The binding site on the DUF2203 domain-containing protein from Chloroflexota posed a problem of mixed chemistry. Acidic loops, aromatic rings and aliphatic side chains lay close together across helices and strands, so a binder had to cover nonpolar surface while leaving buried polar groups with hydrogen-bond partners. The binder was a 122-residue nanobody (VHH), numbered here sequentially along its chain.

Target sequence: MAKIFFTLEEAQGYINWLEEEFGAIQSLQNKINELDEKIQKVESGISLNGGGPISEQISNYSNERDDIFRLVEEKIDSIHQRGILVKSIEHALVDFPSILENKEIYLCWHGGEDEILYWHEVDVGFSGRRPL

Starting nanobody: QVQLQESGGGLVQAGGSLRLSCAVSGSTVGDYVVGWYRQAPGKQREFVASITPQDLPFYRDSVKGRFTISRDNAKNTVYLQMNSLKPEDTAVYYCNAFEDDGSEYVIFKSYWGQGTQVTVSS

Predicted structure:
């Protein structure tokens, strides 16, 4: 995929959308966690008779969880297709490839920041962020 | 193996202050990006503040100027000083630590504490 470079203004235009997308991803992840707990509860309570309706219950929960995993993957892919690099889902951390003084850099955004205020070199991470 | 223990939460009136602590065991606090997250009932967990191994702090915009994050390496502890508290700051506050080794890290390797309740009454 050809690399996309953002101006600061272009990258700023994505912030509200990214907040919405990471909020939705968090909701989906919570649902996955709920389904995992249901599966574990059914498995720990499996009777000596084995199989039957309990096995169907686990299968149904697992199918629903797998569908939700696919939705999360689709949202992450949508972000990547725009040229935005997801660095952490858990922290809502993304980098936008950009150019500063003829050098490739990343404009860096953390969920909860109202705008993009930081950049870093491509070979460092979040800890190397510098103010714009 | 790495464990995070929050403390310092409680009930405080609006305009008051609290100081949260996150004690790290099983590793050296200075090796991690350590941050605070909060979650109010029925809401998404949200970023509050973080501090890097290089002592660089970052804040959610709604807490800038009111909250200060700091690290005491000798006590292996990160602090969140919360001033001018508002009812909307009411939440369970969680400590989080992740290692940023400067390479492309991708996803999900972090440690969470159990949380400490902060309640701000009007």
């Amino acid at each position: 995929m050809a690399k996309i470079f953002f101006t600061l203004e272009e990258a700023q235009g994505y912030i509200n959308w990214l907040e919405e997308e990471f909020g939705a991803i968090q909701s989906l992840q919570n649902k996955i966690n709920e389904l995992d707990e249901k599966i574990q509860k059914v498995e720990s309570g499996i009777s000596l008779n084995g199989g039957g309706p309990i096995s169907e219950q686990i299968s149904n929960y697992s199918n629903e969880r797998d569908d939700i995993f696919r939705l999360v993957e689709e949202k992450i892919d949508s972000i990547h297709q725009r040229g935005i690099l997801v660095k952490s889902i858990e922290h809502a951390l993304v980098d936008f490839p950009s150019i500063l003084e003829n050098k490739e850099i990343y404009l860096c955004w953390h969920g909860g920041e109202d705008e993009i205020l930081y950049w870093h070199e491509v070979d460092v991470g979040f800890s190397g962020r510098r103010p714009l | 193996q790495v464990q995070l223990q929050e403390s310092g939460g409680g009930l405080v009136q609006a305009g008051g202050s609290l100081r949260l602590s996150c004690a790290v065991s099983g590793s050296t606090v200075g090796d991690y990006v350590v941050g605070w997250y909060r979650q109010a009932p029925g809401k998404q967990r949200e970023f509050v503040a973080s501090i890097t191994p290089q002592d660089l702090p970052f804040y959610r915009d709604s807490v800038k100027g009111r909250f200060t994050i700091s690290r005491d390496n000798a006590k292996n502890t990160v602090y969140l000083q919360m001033n001018s508290l508002k009812p909307e700051d009411t939440a369970v506050y969680y400590c989080n630590a992740f290692e940023d080794d400067g390479s492309e890290y991708v996803i999900f390797k972090s440690y969470w504490g159990q949380g400490t309740q902060v309640t701000v009454s009007s």

All structures and binding effects described here were computed rather than measured, and however plausible, they remain predictions. Each step was compared with the parent sequence, meaning the best design up to that point.

In the starting model, binder V33 and F58 lay against target F126, and binder D100 hydrogen-bonded to the target loop at F126 and S127. The binder's framework also took part: Y37 hydrogen-bonded to target H91, W112 to target E90, and Q44 and R45 to the target helix spanning G23 to S27.

The first step made the substitution G102S in CDR3, where the glycine only grazed target D123, V124 and G125. With G102S, the binder was predicted to hold the target about as firmly, and the parent sequence was retained. The serine rested against D123 and V124, but this small contact, with no new hydrogen bond, apparently added little.

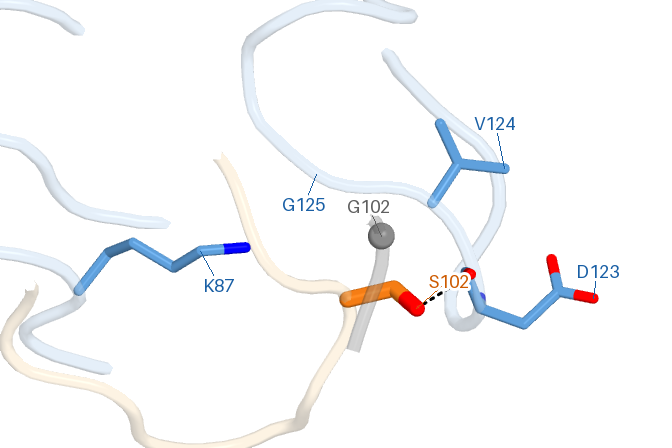
G102S beside target K87, D123, V124 and G125, with the old side chain in gray, the new one in orange and target residues in blue. Dashes in these pictures mark polar contacts in a single prediction; the discussion ignores those that don't recur across predictions.

The next step combined F98D, G102R and S110T in CDR3. F98 had lain against target H91, G102 had skimmed target D123 to G125, and S110 had hydrogen-bonded to target E90. Swapping in these residues left a far weaker predicted binder, which was discarded. The complex could not be modelled reliably. Replacing an aromatic ring with a carboxylate near an already acidic surface was a plausible cause, although the other two substitutions could not be excluded.

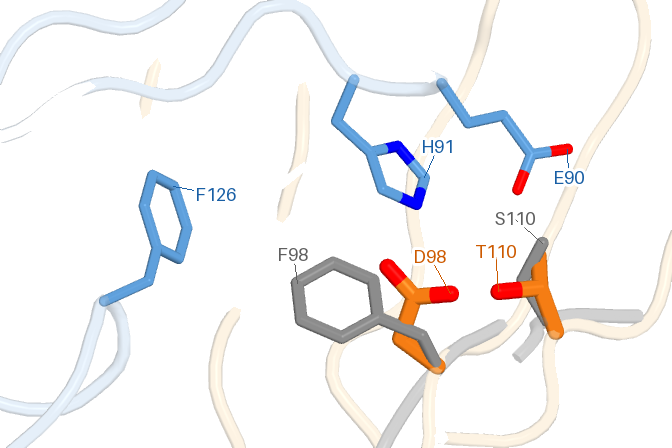
F98D and S110T laid onto the earlier design's pose, with target E90, H91 and F126.

F58H altered a CDR2 residue that sat against target Y118, F126 and R129. With F58H, the predicted affinity fell, and the substitution was dropped. No dependable binding geometry emerged. Histidine is smaller and more polar than phenylalanine, and it probably suited the two aromatic rings and the arginine less well.

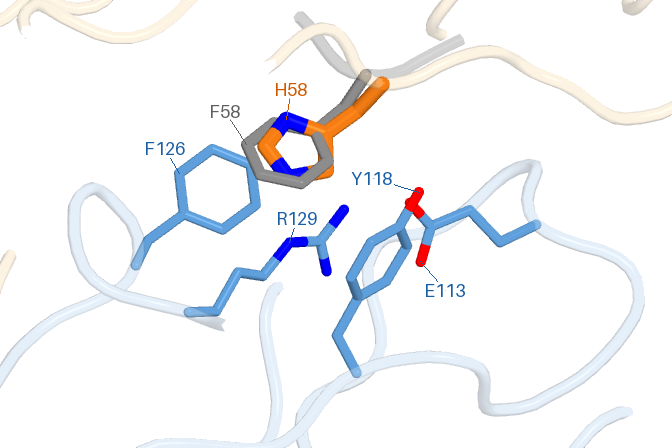
F58H with target E113, Y118, F126 and R129.

S50R, also in CDR2, replaced a serine in marginal contact with target F126. With S50R, the binder was predicted to hold the target much less firmly, so the serine stayed. The placement of the variant on the target was uncertain. A long, charged side chain may simply have had no room in the space beside F126.

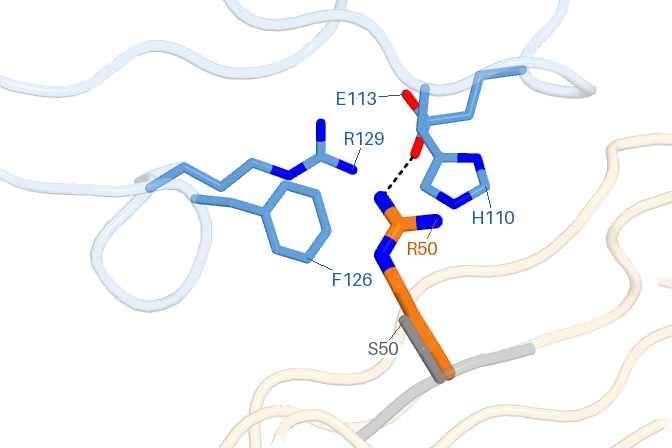
S50R with target H110, E113, F126 and R129.

L56W in CDR2 was then combined with E104P and I107V in CDR3. L56 had brushed target S127 and R129, while E104 and I107 had each brushed target K87. Swapping in the three residues gave an about equally good binder in the prediction, and none was carried forward. W56 found no lasting partner. The backbones of P104 and V107 hydrogen-bonded to K87, P104 met target D123, and the unchanged binder V106 settled against K87. These additions may have been too minor to matter, or were offset by costs that the contacts did not reveal.

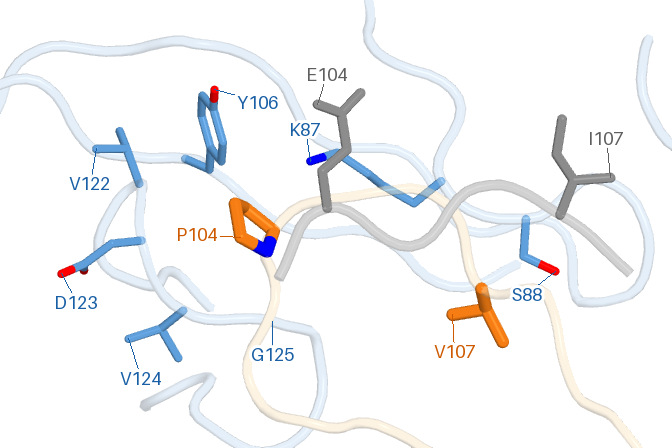
E104P and I107V with target K87, S88, Y106 and V122 to G125.

P53S changed a CDR2 proline that made only slight contact with target S127. With P53S, the computed affinity fell, and the proline was kept. The variant had no well-defined position on the target. So slight a contact hardly explained the loss. Because proline restricts the backbone, it may instead have held CDR2 in shape for its neighbours T52 and F58.

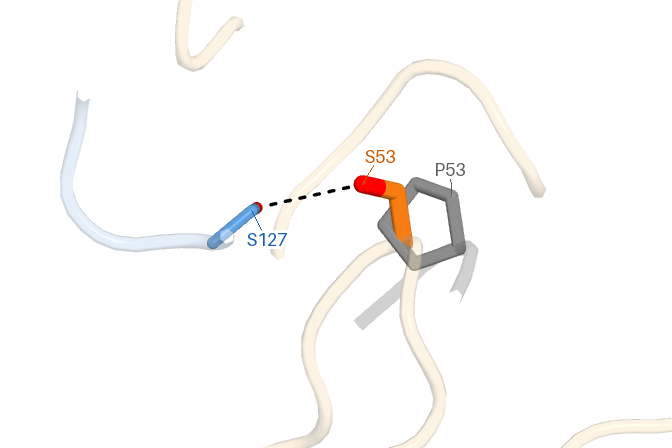
P53S with target S127.

F98W enlarged the CDR3 ring that lay against target H91. With F98W, the binder was predicted to hold the target more firmly, and this variant became the parent sequence. The tryptophan kept the contact with H91 and also reached target F126. Its larger ring system probably bridged the two residues and covered more nonpolar surface. The earlier loss with the aspartate-containing variant was consistent with a preference for an aromatic ring here.

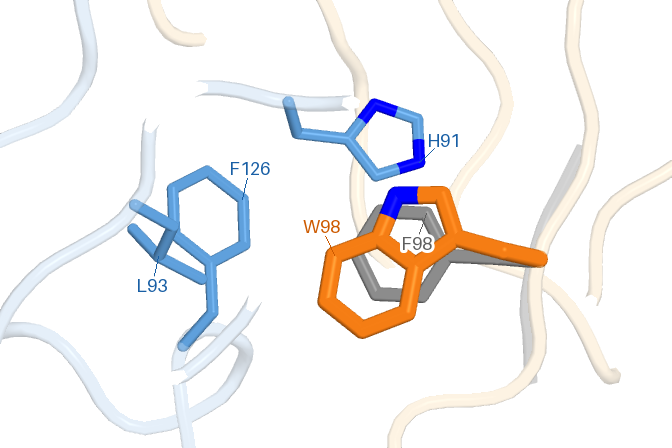
F98W with target H91, L93 and F126.

The following step combined T52R in CDR2 with Y105T and I107L in CDR3. In the new parent sequence, T52 contacted target S127, Y105 lay along target V86, K87 and S88, and I107 touched target I89. Swapping in this set left a much weaker predicted binder, and it was rejected. No trustworthy model of the complex was obtained. Arginine at position 52 could have crowded the S127 loop and brought a positive charge near target R129, but its effect was not separated from those of the CDR3 substitutions.

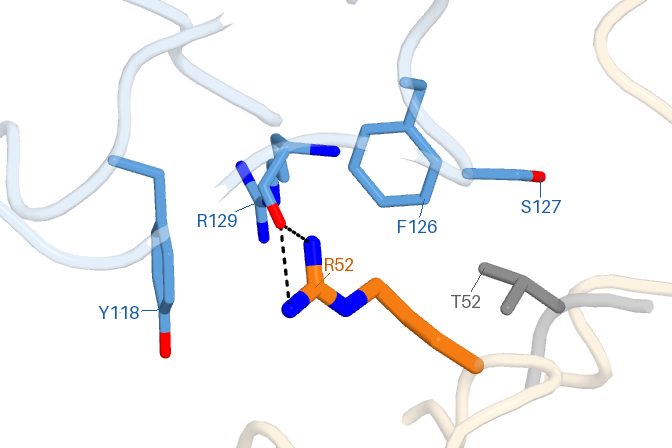
T52R with target Y118, F126, S127 and R129.

F108S replaced a CDR3 phenylalanine that only glanced off target E90. With F108S, the predicted affinity rose, and the substitution joined F98W in the parent sequence. The serine made no persistent contact with the target, so direct interactions did not explain the gain. Removing a bulky, largely unused hydrophobic group may have let the loop sit more favorably.

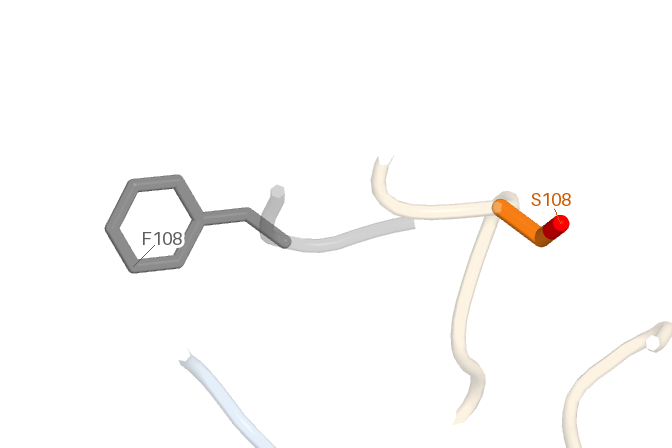
F108S, with the old binder laid onto the new pose and no target residue close enough to be drawn.

Q54G in CDR2 was next combined with Y105G and I107F in CDR3. At this stage Q54 grazed target S127, Y105 rested on target V86 and I89, and I107 had no consistent partner. With these substitutions, the binder was predicted to hold the target more firmly, and all three entered the parent sequence.

G54 was free of the target and G105 only brushed target K87, but F107 lay against a hydrophobic patch formed by target F69, I76 and I89. The unchanged binder V106 now contacted target V86 and formed a main-chain hydrogen bond with I89, while the backbone of binder S110 bonded to target E90. One reading was that losing the tyrosine let CDR3 align with the target backbone and place the phenyl ring on the patch. No substitution was tested alone, so the credit belonged to the set.

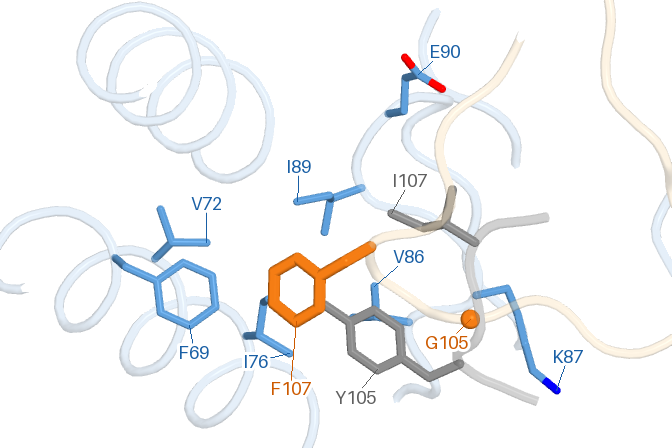
Y105G and I107F with target F69, V72, I76, V86, K87, I89 and E90.

G30S altered a CDR1 glycine that lay away from the interface. Swapping in G30S left the predicted binding about as good as before, and the parent sequence was unchanged. The serine did not engage the target either, which probably accounted for the neutral result.

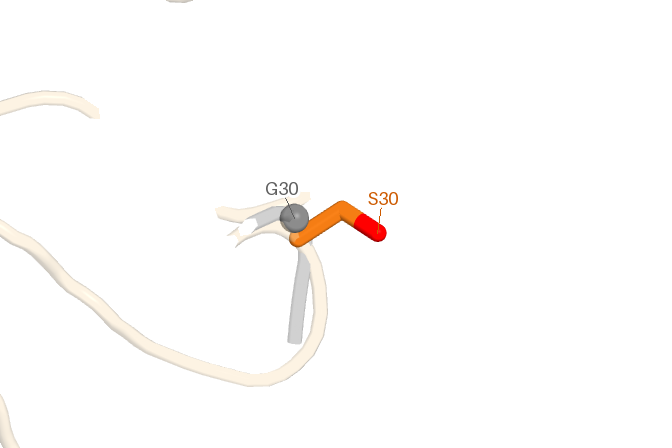
G30S, with no target residue close enough to be drawn.

Another step combined S50L in CDR2 with N96L and G102T in CDR3. S50 had been in slight contact with target F126, and N96 with target H91, while G102 no longer had a regular partner. With these substitutions, the computed affinity fell sharply, and the set was discarded.

The new side chains all found partners: L50 met F126, L96 met H91 and T102 met target V124. Binder W98 also reached target L93, and binder Y37 and S110 gained hydrogen bonds to target H110 and H91, respectively. However, binder F107 lost target F69 and I76, and the bond from the S110 backbone to target E90 disappeared. Added bulk near the centre may have shifted the binder enough to lift F107 off its patch. That would fit the earlier result with S50R, although no single substitution could be blamed here.

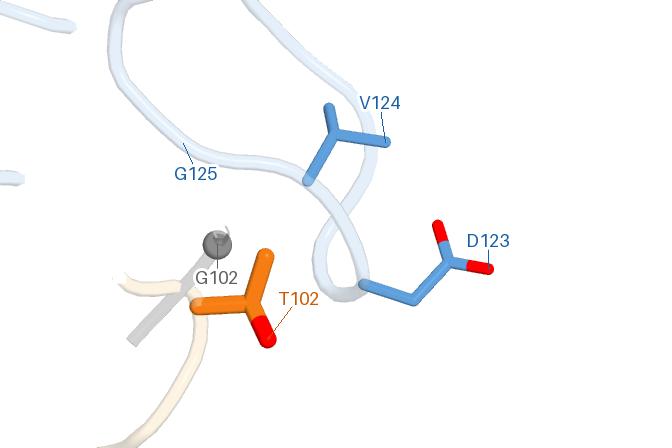
G102T with target D123, V124 and G125.

L56A shortened the CDR2 leucine that skimmed target S127 and R129. With L56A, the binder was predicted to hold the target about as firmly, and the leucine was retained. The alanine made no lasting contact. Together with the neutral variant that contained L56W, this suggested a peripheral position where size mattered little.

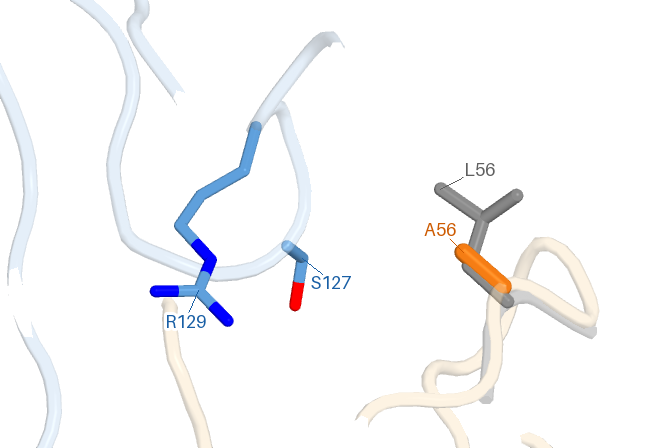
L56A with target S127 and R129.

V106I extended the CDR3 residue that touched target V86 and shared a main-chain hydrogen bond with target I89. Swapping in V106I gave a predicted binder of about equal strength, so it was not adopted. The isoleucine kept both interactions and added contacts with target I76, K87 and I89. The backbone bond, which either residue could supply, probably mattered more than the extra carbon.

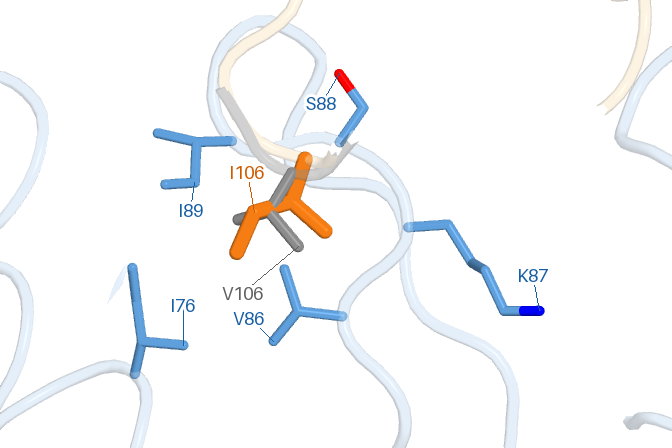
V106I with target I76, V86, K87, S88 and I89.

F58Y added a hydroxyl to the CDR2 ring lying against target Y118, F126 and R129. With F58Y, the predicted affinity fell, and the phenylalanine was kept. The tyrosine preserved those contacts, but backbone hydrogen bonds were lost elsewhere, between binder D61 and target G112 and between binder S110 and target E90. Accommodating the hydroxyl may have displaced the binder slightly. Since histidine had also been unfavorable, the position appeared to prefer a wholly nonpolar ring.

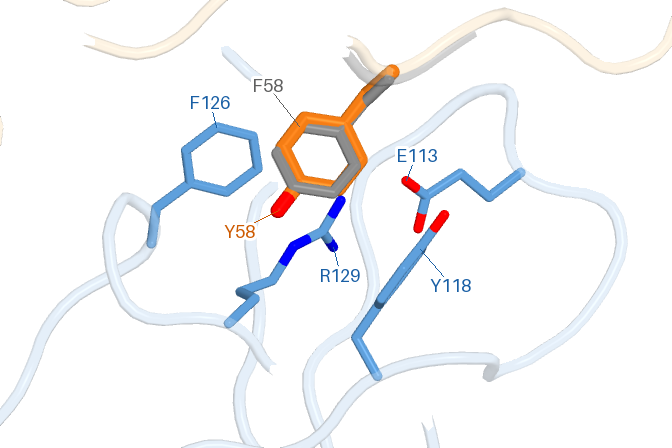
F58Y with target E113, Y118, F126 and R129.

The best design overall carried Q54G, F98W, Y105G, I107F and F108S. It was predicted to bind far better than the starting nanobody, and its interface was modelled with confidence.

Final nanobody: QVQLQESGGGLVQAGGSLRLSCAVSGSTVGDYVVGWYRQAPGKQREFVASITPGDLPFYRDSVKGRFTISRDNAKNTVYLQMNSLKPEDTAVYYCNAWEDDGSEGVFSKSYWGQGTQVTVSS

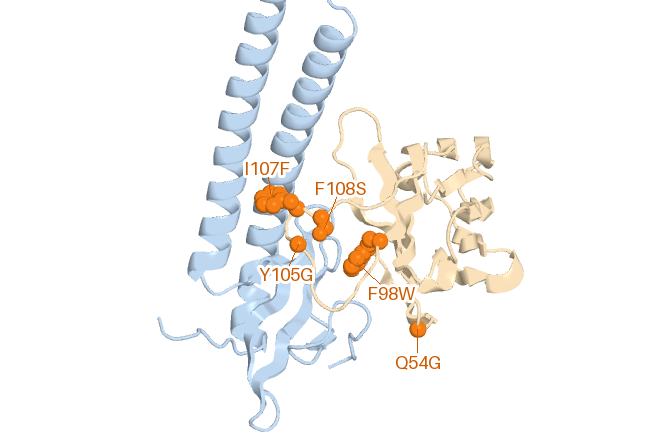
The final complex, with the target in pale blue, the binder in pale orange and side chains that differ from the start as orange spheres.

For this target, the predictions favored aromatic side chains at three binder positions: phenylalanine at 58 against target Y118, F126 and R129, tryptophan at 98 across target H91 and F126, and phenylalanine at 107 on target F69, I76 and I89. The last was supported only together with glycines at 54 and 105. Valine or isoleucine served at 106, where the backbone paired with target I89. Hydrogen bonds from binder Y37, Q44, R45, D61, D100, S110 and W112 completed the modelled interface, although none of these residues was varied on its own.

The predictions also favored a small residue at 50, proline at 53 and serine over phenylalanine at 108, while positions 30 and 56 tolerated the changes tried. They argued against polar rings at 58, arginine at 50 and, less certainly, arginine at 52 or aspartate at 98. Extra contacts were not enough in themselves, and were best avoided when they came at the expense of the F107 patch or the backbone hydrogen bond to target E90.